Side-chain requirements for a nanobody against a bacterial cupin

The site considered here, on a bacterial cupin type-2 domain-containing protein, mixes nonpolar and charged side chains along strands and glycine-containing loops. A binder faces the chemical problem of covering such a surface closely while compensating any polar groups that it strips of water. All structures and outcomes below were predicted by models, and none was tested experimentally.

Target sequence: MFIFHKETTLEDLGNGVTRRILAHDGKMMAVEVNFEQGAIGPMHNHPHEQLTYVLSGEFEFTIGEEKHVVRAGDTLYKRPNIMHGCVCLKPGTLLDTFTPVREDFLKA

Starting nanobody: QVQLQESGGGLVQAGGSLRLSCTASGRTDSIVIMGWFRQAPGKEREFVATVNAKGRYTDYADSVKGRFTISRDNAKNTVYLQMNSLKPEDTAVYYCAAWAYVKAGRRSAEEYWGQGTQVTVSS

The predicted pose of the binder on its target:
């Protein structure tokens, strides 16, 4: 499967956050998430295992009891059901990958 | 400074309904997201639902989708959780949470928690 960025849909999630669903098939899903300065990814958890690659910008992430500032090139691993959230310190983009597929993102 | 007050918990039979309310006070203009979490005895606190400030975007845990509905009344600074088709596994202390910007310019956010309200679903 090829997903060309130009052909993806930018979804406005509100409060300075937008999302693009990227390639997804089988057990894997890639999602682009864009943050304005100060935008919040609220604390939540889900059963999906998640890797995040910071494409650009600067973020303060909380994962469980750990809190760190991360920047372009850094990666984050989020085990199933761990509480996590972030605040965007400098405008940027995250590449979120999930297994299994976040079917809740795939609306009818 | 934001204070959160939950209400509406109680004892209910399986299949029944409850509506939880959470009213925010203090510097409520800075609140961007409100939501509900729950914690059963011996378990970790788990996400239930969130809604953004405009009420436009909601998110739910898979375990409550189709049964619970979050909504927000911004004039009253209140978020509601309508819980239908309740099951014994929904028994927990339910906590209201809010995320608010500390300063103009969105440079940092604080999270605030209520005291919790008990929901008990008997079979």
């Amino acid at each position: 499967m090829f997903i060309f960025h130009k052909e993806t849909t930018l979804e406005d999630l509100g409060n300075g956050v937008t999302r693009r669903i990227l390639a997804h098939d089988g057990k894997m899903m890639a999602v682009e998430v864009n943050f304005e300065q100060g935008a919040i990814g609220p604390m939540h958890n889900h059963p999906h295992e998640q890797l995040t690659y910071v494409l650009s910008g600067e973020f303060e992430f909380t994962i469980g009891e750990e809190k760190h500032v991360v920047r372009a090139g850094d990666t984050l691993y989020k085990r199933p059901n761990i509480m996590h959230g972030c605040v965007c310190l400098k405008p940027g983009t995250l590449l979120d990958t999930f297994t299994p597929v976040r079917e809740d993102f795939l609306k009818a | 400074q934001v204070q959160l007050q939950e209400s509406g918990g109680g004892l209910v039979q399986a299949g029944g309904s409850l509506r939880l309310s959470c009213t925010a006070s203090g510097r409520t203009d800075s609140i961007v997201i409100m939501g509900w979490f729950r914690q059963a005895p011996g378990k970790e606190r788990e996400f239930v639902a969130t809604v953004n400030a405009k009420g436009r975007y909601t998110d739910y845990a898979d375990s409550v989708k189709g049964r619970f509905t979050i909504s927000r009344d911004n004039a009253k600074n209140t978020v509601y959780l309508q819980m239908n088709s309740l099951k014994p596994e929904d028994t927990a202390v339910y906590y209201c949470a809010a995320w608010a910007y500390v300063k103009a310019g969105r440079r940092s956010a604080e999270e605030y928690w209520g005291q919790g309200t008990q929901v008990t679903v008997s079979s």

Residues were numbered sequentially along each chain, without an antibody numbering scheme. Substitutions were always made in the nanobody and compared with the reference, meaning the best design so far. The first reference was the starting nanobody, which had no reliably predicted binding mode.

(1) I33→V shortened a CDR1 side chain whose contacts were unknown. Against the reference, the variant lost on predicted affinity. Its placement remained uncertain, so the loss had no structural explanation.

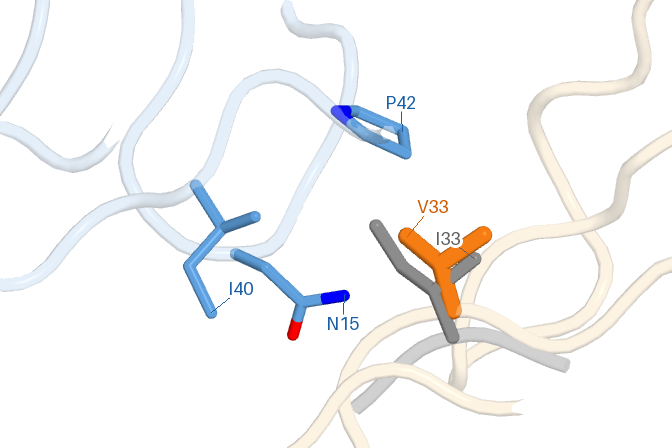
I33→V near target N15, I40 and P42, with the old side chain gray, the new one orange and target residues blue. These views use one predicted model apiece and draw its polar contacts as dashes; the description keeps to bonds found in a majority of the models.

(2) A109→L enlarged a CDR3 residue that likewise had no assignable partner. For this variant, predicted affinity fell. The added nonpolar surface brought no dependable binding mode, and the starting design was retained.

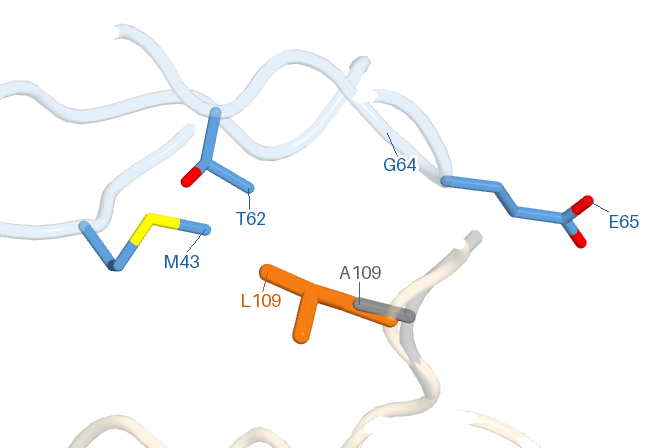
A109→L near target M43, T62, G64 and E65, with the old binder laid onto the new pose.

(3) V32→L in CDR1 and N52→T in CDR2 altered two residues without established contacts. The pair was predicted to disfavor complex formation. The complex was still poorly defined, and neither substitution could be blamed individually.

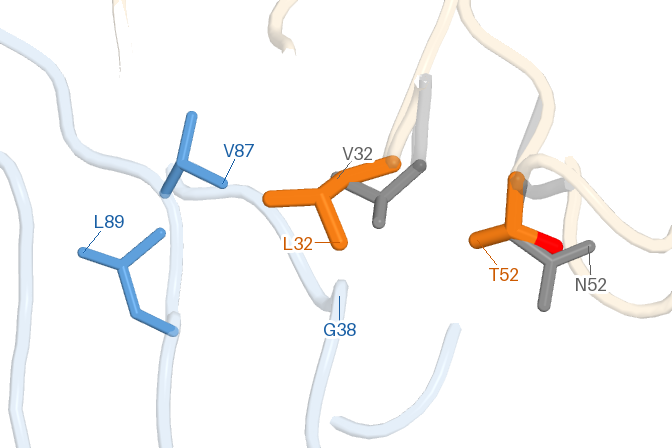
V32→L and N52→T near target G38, V87 and L89, with the old binder laid onto the new pose.

(4) Y57→L in CDR2 was combined with Y101→W and R106→S in CDR3, again at positions with unknown partners. Together they decreased the nanobody's computed affinity. No trustworthy pose emerged to explain why, and all three were discarded.

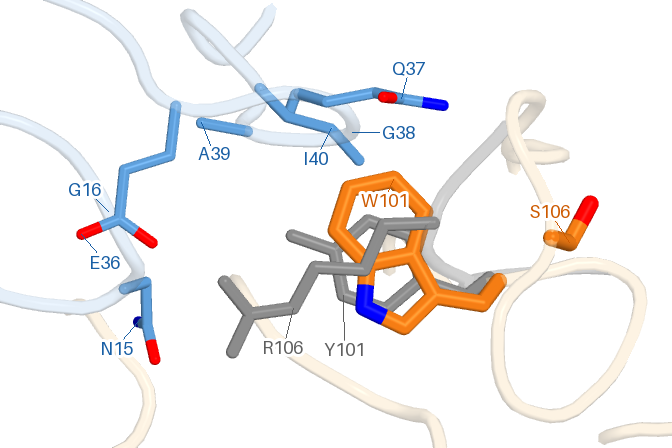
Y101→W and R106→S near target N15, G16 and E36 through I40.

(5) E111→I replaced a CDR3 carboxylate, whose surroundings were unresolved, with a branched hydrocarbon. The variant beat the reference on predicted affinity and was carried forward. A credible complex now appeared, with I111 resting against target M43. Isoleucine probably suited the nonpolar methionine better than glutamate, which is costly to remove from water.

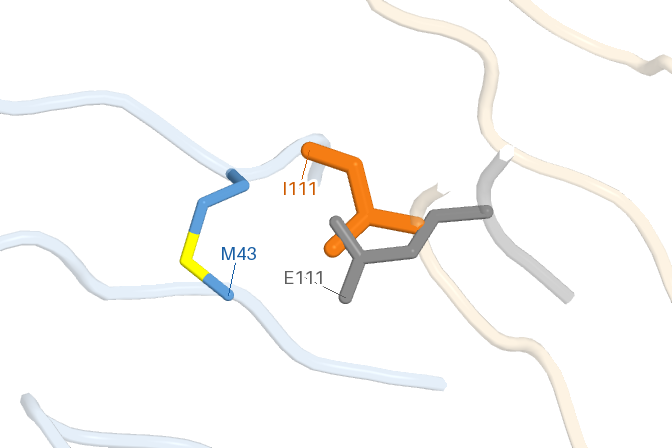
E111→I beside target M43.

(6) W99→V, Y101→N and E110→R were made together in CDR3. W99 had covered target I40 through M43, G85 and C86. Y101 had lain against target G38 and I40, hydrogen-bonding to the G38 backbone, and E110 had formed a salt bridge with target K67. Predicted affinity fell steeply, and the variant, which could not be placed reliably, was rejected. Removing two aromatic surfaces and setting a positive charge near a lysine were both plausible causes, but the trial did not separate them.

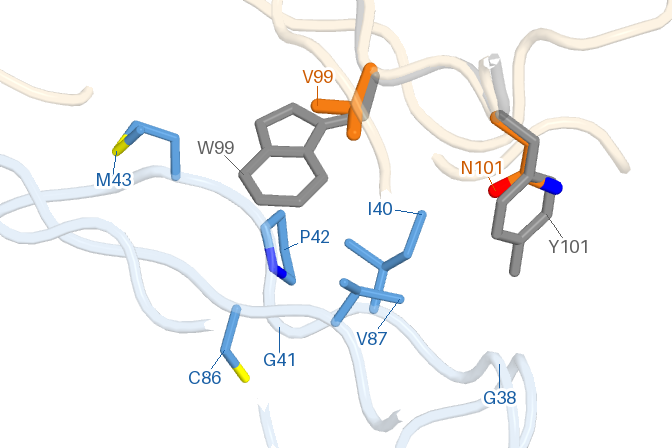
W99→V and Y101→N near target G38, I40 through M43, C86 and V87, with the variant laid onto the earlier pose.

(7) R106→K and S108→A changed CDR3 residues that, respectively, rested on target G38 and grazed target E60. The pair was predicted to leave complex formation essentially unaffected, so the reference stood. K106 kept the G38 contact, while A108 had no persistent partner. In the nanobody framework, F37 left target H44, and D62 exchanged a salt bridge with target K107 for proximity to the like-charged target D104. These shifts apparently carried little net cost.

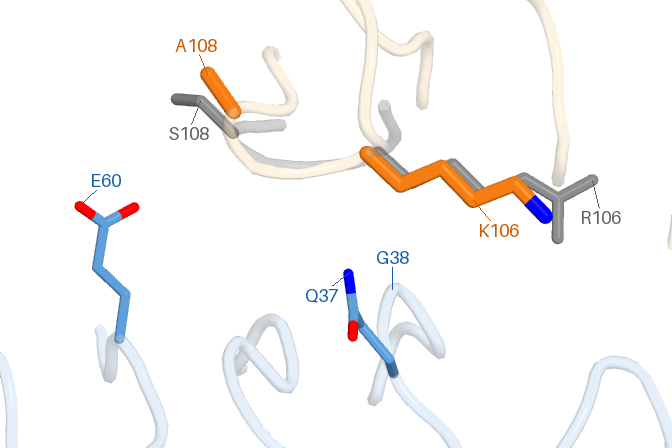
R106→K and S108→A near target Q37, G38 and E60.

(8) R106→Y and S108→I revisited those positions, together with I111→M at the contact with target M43. The combination decreased predicted affinity and was dropped. M111 still met target M43, but neither Y106 nor I108 found a steady partner. The framework shifts of trial 7 recurred, and nanobody R45 also lost a backbone hydrogen bond to target N45. The bulkier CDR3 may have seated the framework less well.

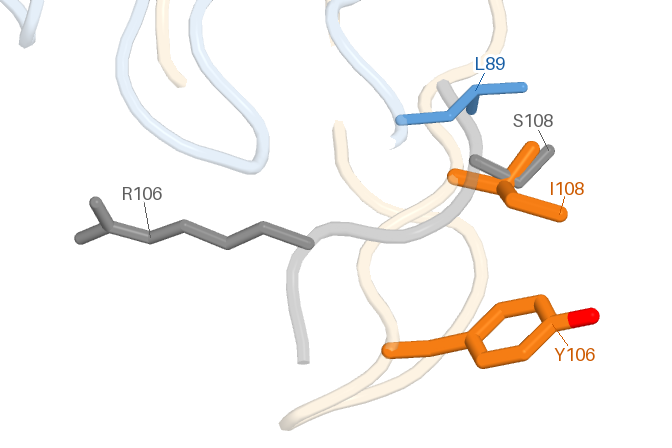
R106→Y and S108→I near target L89, with the old binder laid onto the new pose.

(9) I33→V was paired with R107→Y in CDR3. I33 had contacted target I40 and P42, whereas R107 had only brushed target L89. The variant roughly tied with the reference on predicted affinity and was not adopted. V33 kept only the P42 contact, and Y107 settled against target Q37 and G38. Nanobody R106 lost its contact with G38, and D62 its salt bridge, so the new packing may merely have offset the old.

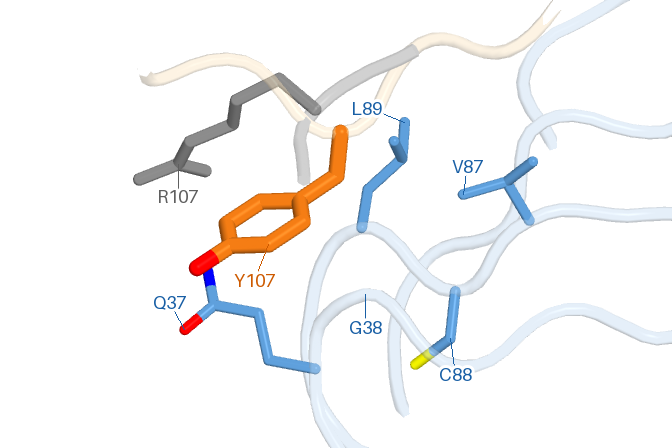
R107→Y near target Q37, G38, V87, C88 and L89.

(10) V32→A trimmed a side chain that touched target I40, and W99→Q replaced the indole spread over target I40 through M43, G85 and C86. Predicted affinity rose sharply, and this variant became the reference. A32 only skimmed target N15 and I40, and nanobody I33 lost its I40 contact. Q99 covered less surface than tryptophan, lying on target P42 and M43, but it hydrogen-bonded to the M43 backbone. Satisfying that backbone group may have outweighed the lost packing, although the smaller residue at position 32 could also have contributed.

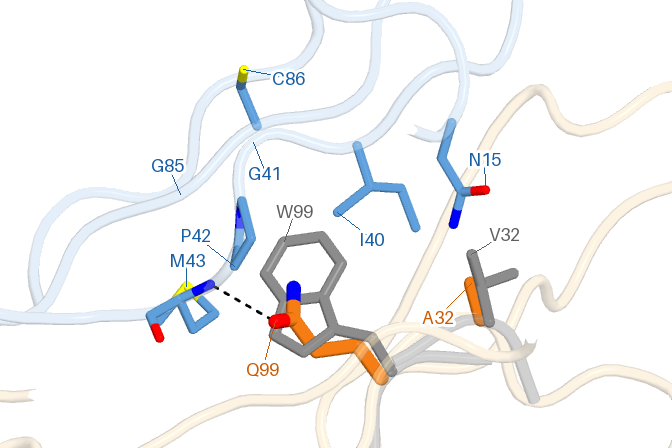
W99→Q and V32→A near target N15, I40 through M43, G85 and C86.

(11) R106→K was then made alone, where arginine lightly touched target Q37, G38, V87 and C88. It was predicted to leave complex formation about unchanged and was not kept. K106 rested on target G38 and made a backbone hydrogen bond with target Q37, while nanobody F37 left target H44. As in trial 7, the two long cationic side chains appeared interchangeable.

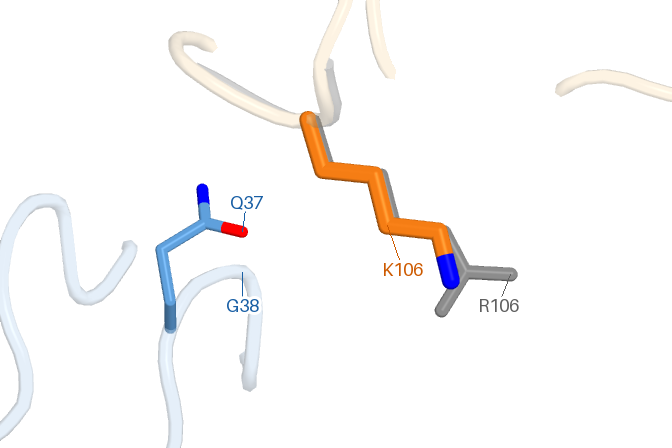
R106→K beside target Q37 and G38.

(12) A32→F placed an aromatic ring where alanine had scarcely reached target N15 and I40. The substitution greatly decreased computed affinity, so alanine stayed. F32 did pack against target I40, but nanobody N52 lost target N15, and D62 approached the like-charged target D104. The ring probably made its contact at the expense of the surrounding fit.

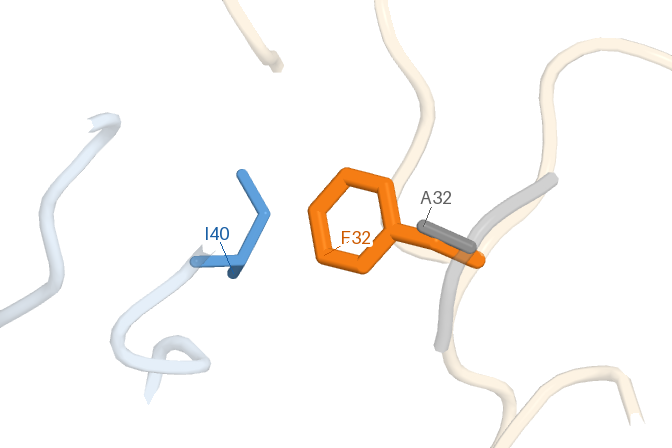
A32→F beside target I40.

(13) Y101→R replaced the tyrosine that lay on target I40 and hydrogen-bonded to the target G38 backbone. The variant lost heavily to the reference on predicted affinity. R101 hardly reached I40 and lacked that bond, and nanobody G105 lost its backbone hydrogen bond to target Q37. New contacts, from nanobody F37 to target M43 and from V102 and A109 to target V87, did not compensate. The rigid phenol seemed to hold this part of CDR3 in place as a flexible cation could not.

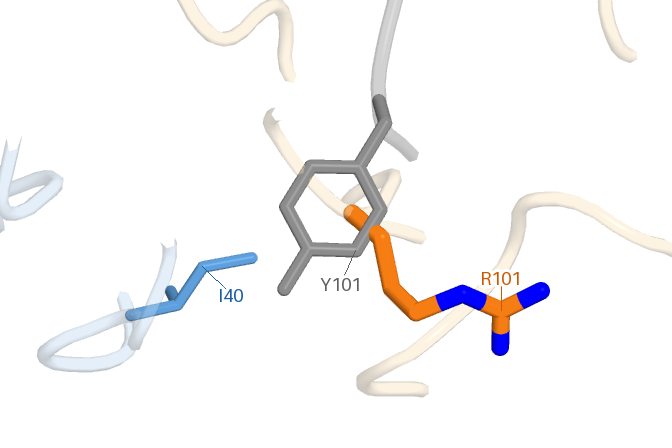
Y101→R beside target I40, with the old binder laid onto the new pose.

(14) Q99→D exchanged the amide that contacted target P42 and M43, and bonded to the M43 backbone, for a shorter carboxylate. Predicted affinity dropped sharply, and no reliable pose remained. Aspartate presumably lacked the reach to reproduce the bond, and its charge would be poorly accommodated against proline and methionine.

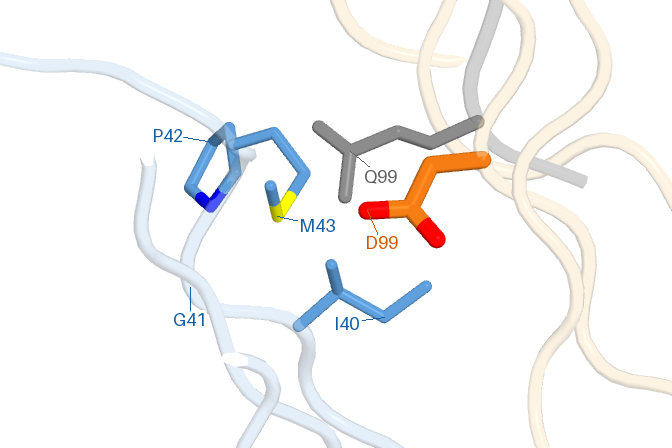
Q99→D near target I40, G41, P42 and M43.

(15) N52→S shortened the CDR2 residue resting on target N15, while Q99→I removed the amide bonded to the target M43 backbone. The pair was predicted to disfavor complex formation strongly and was rejected. The binding mode again became uncertain. An isoleucine side chain cannot form hydrogen bonds, which offered one explanation, but N52→S may have shared responsibility.

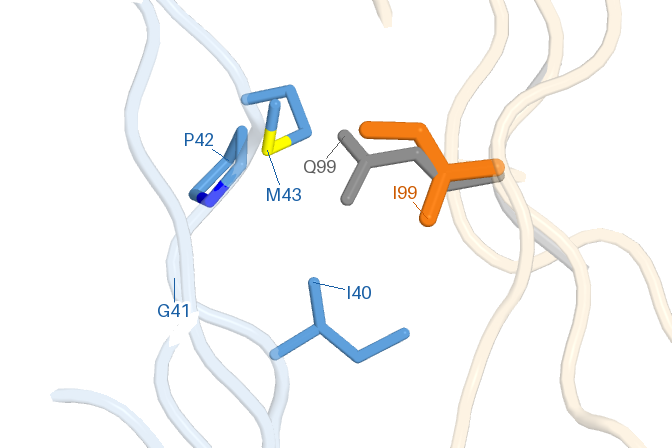
Q99→I near target I40 through M43, with the variant laid onto the earlier pose.

(16) I33→V was combined with R56→D and Y57→R in CDR2. I33 had touched target P42, R56 had no persistent partner, and Y57 had lain over target L13 and G14. The combination increased predicted affinity and became the reference. V33 retained P42, and D56 remained unengaged. R57 preserved the L13 and G14 packing and added a hydrogen bond to the target D12 backbone. Nanobody A109 also met target V87, although D62 moved near target D104. The new bond was a plausible source of the gain, but no variant isolated it.

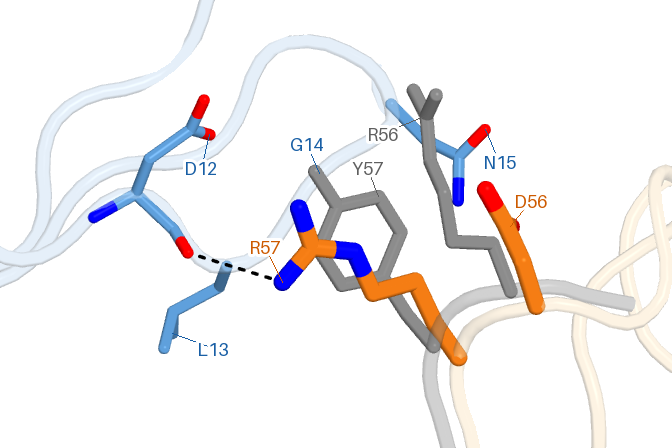
Y57→R and R56→D near target D12, L13, G14 and N15.

(17) Q99→W restored the original tryptophan where glutamine now contacted target I40, P42 and M43 and bonded to the M43 backbone. The variant lost by a wide margin on predicted affinity. W99 touched the same three residues but made no such bond. Nanobody N52 lost target N15, while A109 gained target I40 and W113 gained target M83. This single reversal supported a role for glutamine in trial 10, probably through its hydrogen bond and slimmer shape.

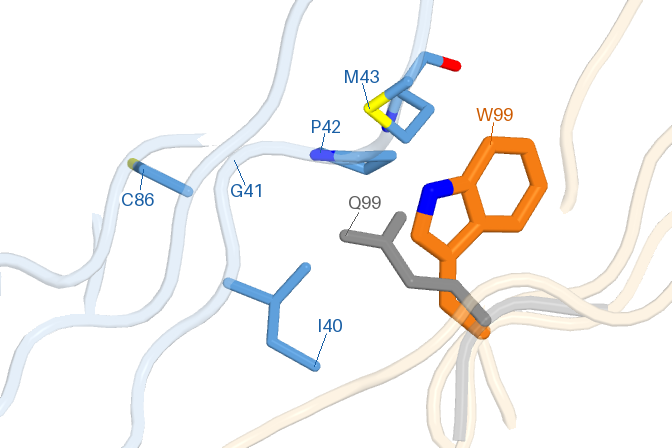
Q99→W near target I40 through M43 and C86.

The best design overall came from trial 16 and carried V32→A, I33→V, R56→D, Y57→R, W99→Q and E111→I. Its interface was modelled with confidence, and its predicted affinity far exceeded that of the starting nanobody.

Final nanobody: QVQLQESGGGLVQAGGSLRLSCTASGRTDSIAVMGWFRQAPGKEREFVATVNAKGDRTDYADSVKGRFTISRDNAKNTVYLQMNSLKPEDTAVYYCAAQAYVKAGRRSAEIYWGQGTQVTVSS

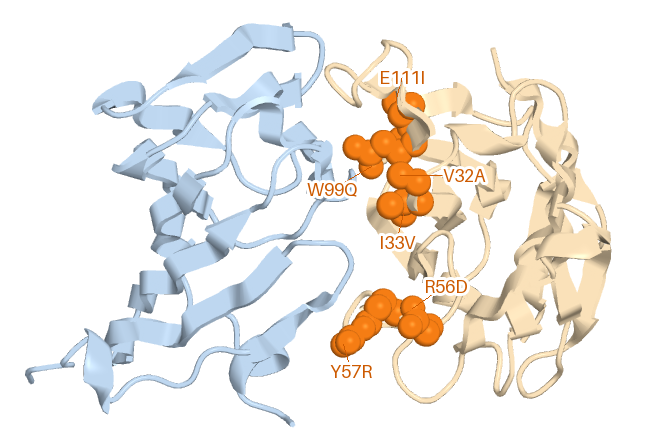
The final complex, with the target pale blue, the nanobody pale orange and side chains that differ from the start shown as orange spheres.

The predictions favored a binder that covered target I40, P42 and M43 while hydrogen-bonding to the nearby backbone. The strongest evidence supported a neutral glutamine at nanobody position 99, bonded to target M43, and a tyrosine at 101, bonded to target G38. A nonpolar isoleucine was favored at 111 and a small residue at 32. Arginine at 57, reaching the target D12 backbone, had support only in combination, and position 106 accepted either arginine or lysine.

The modelled interface also drew on positions never varied alone in a well-defined complex. Nanobody N52 rested on target N15, and S108 hydrogen-bonded to target E60. Nanobody E110 and E44 formed salt bridges with target K67 and R79, respectively, while framework F37 and F47 packed on target H44. The proximity of nanobody D62 to target D104 remained a possible liability.

The predictions argued against an aromatic ring at 32, aspartate or tryptophan at 99, arginine at 101 and the original glutamate at 111. Added packing did not rescue variants that gave up the hydrogen bonds from positions 99 or 101 to the target backbone.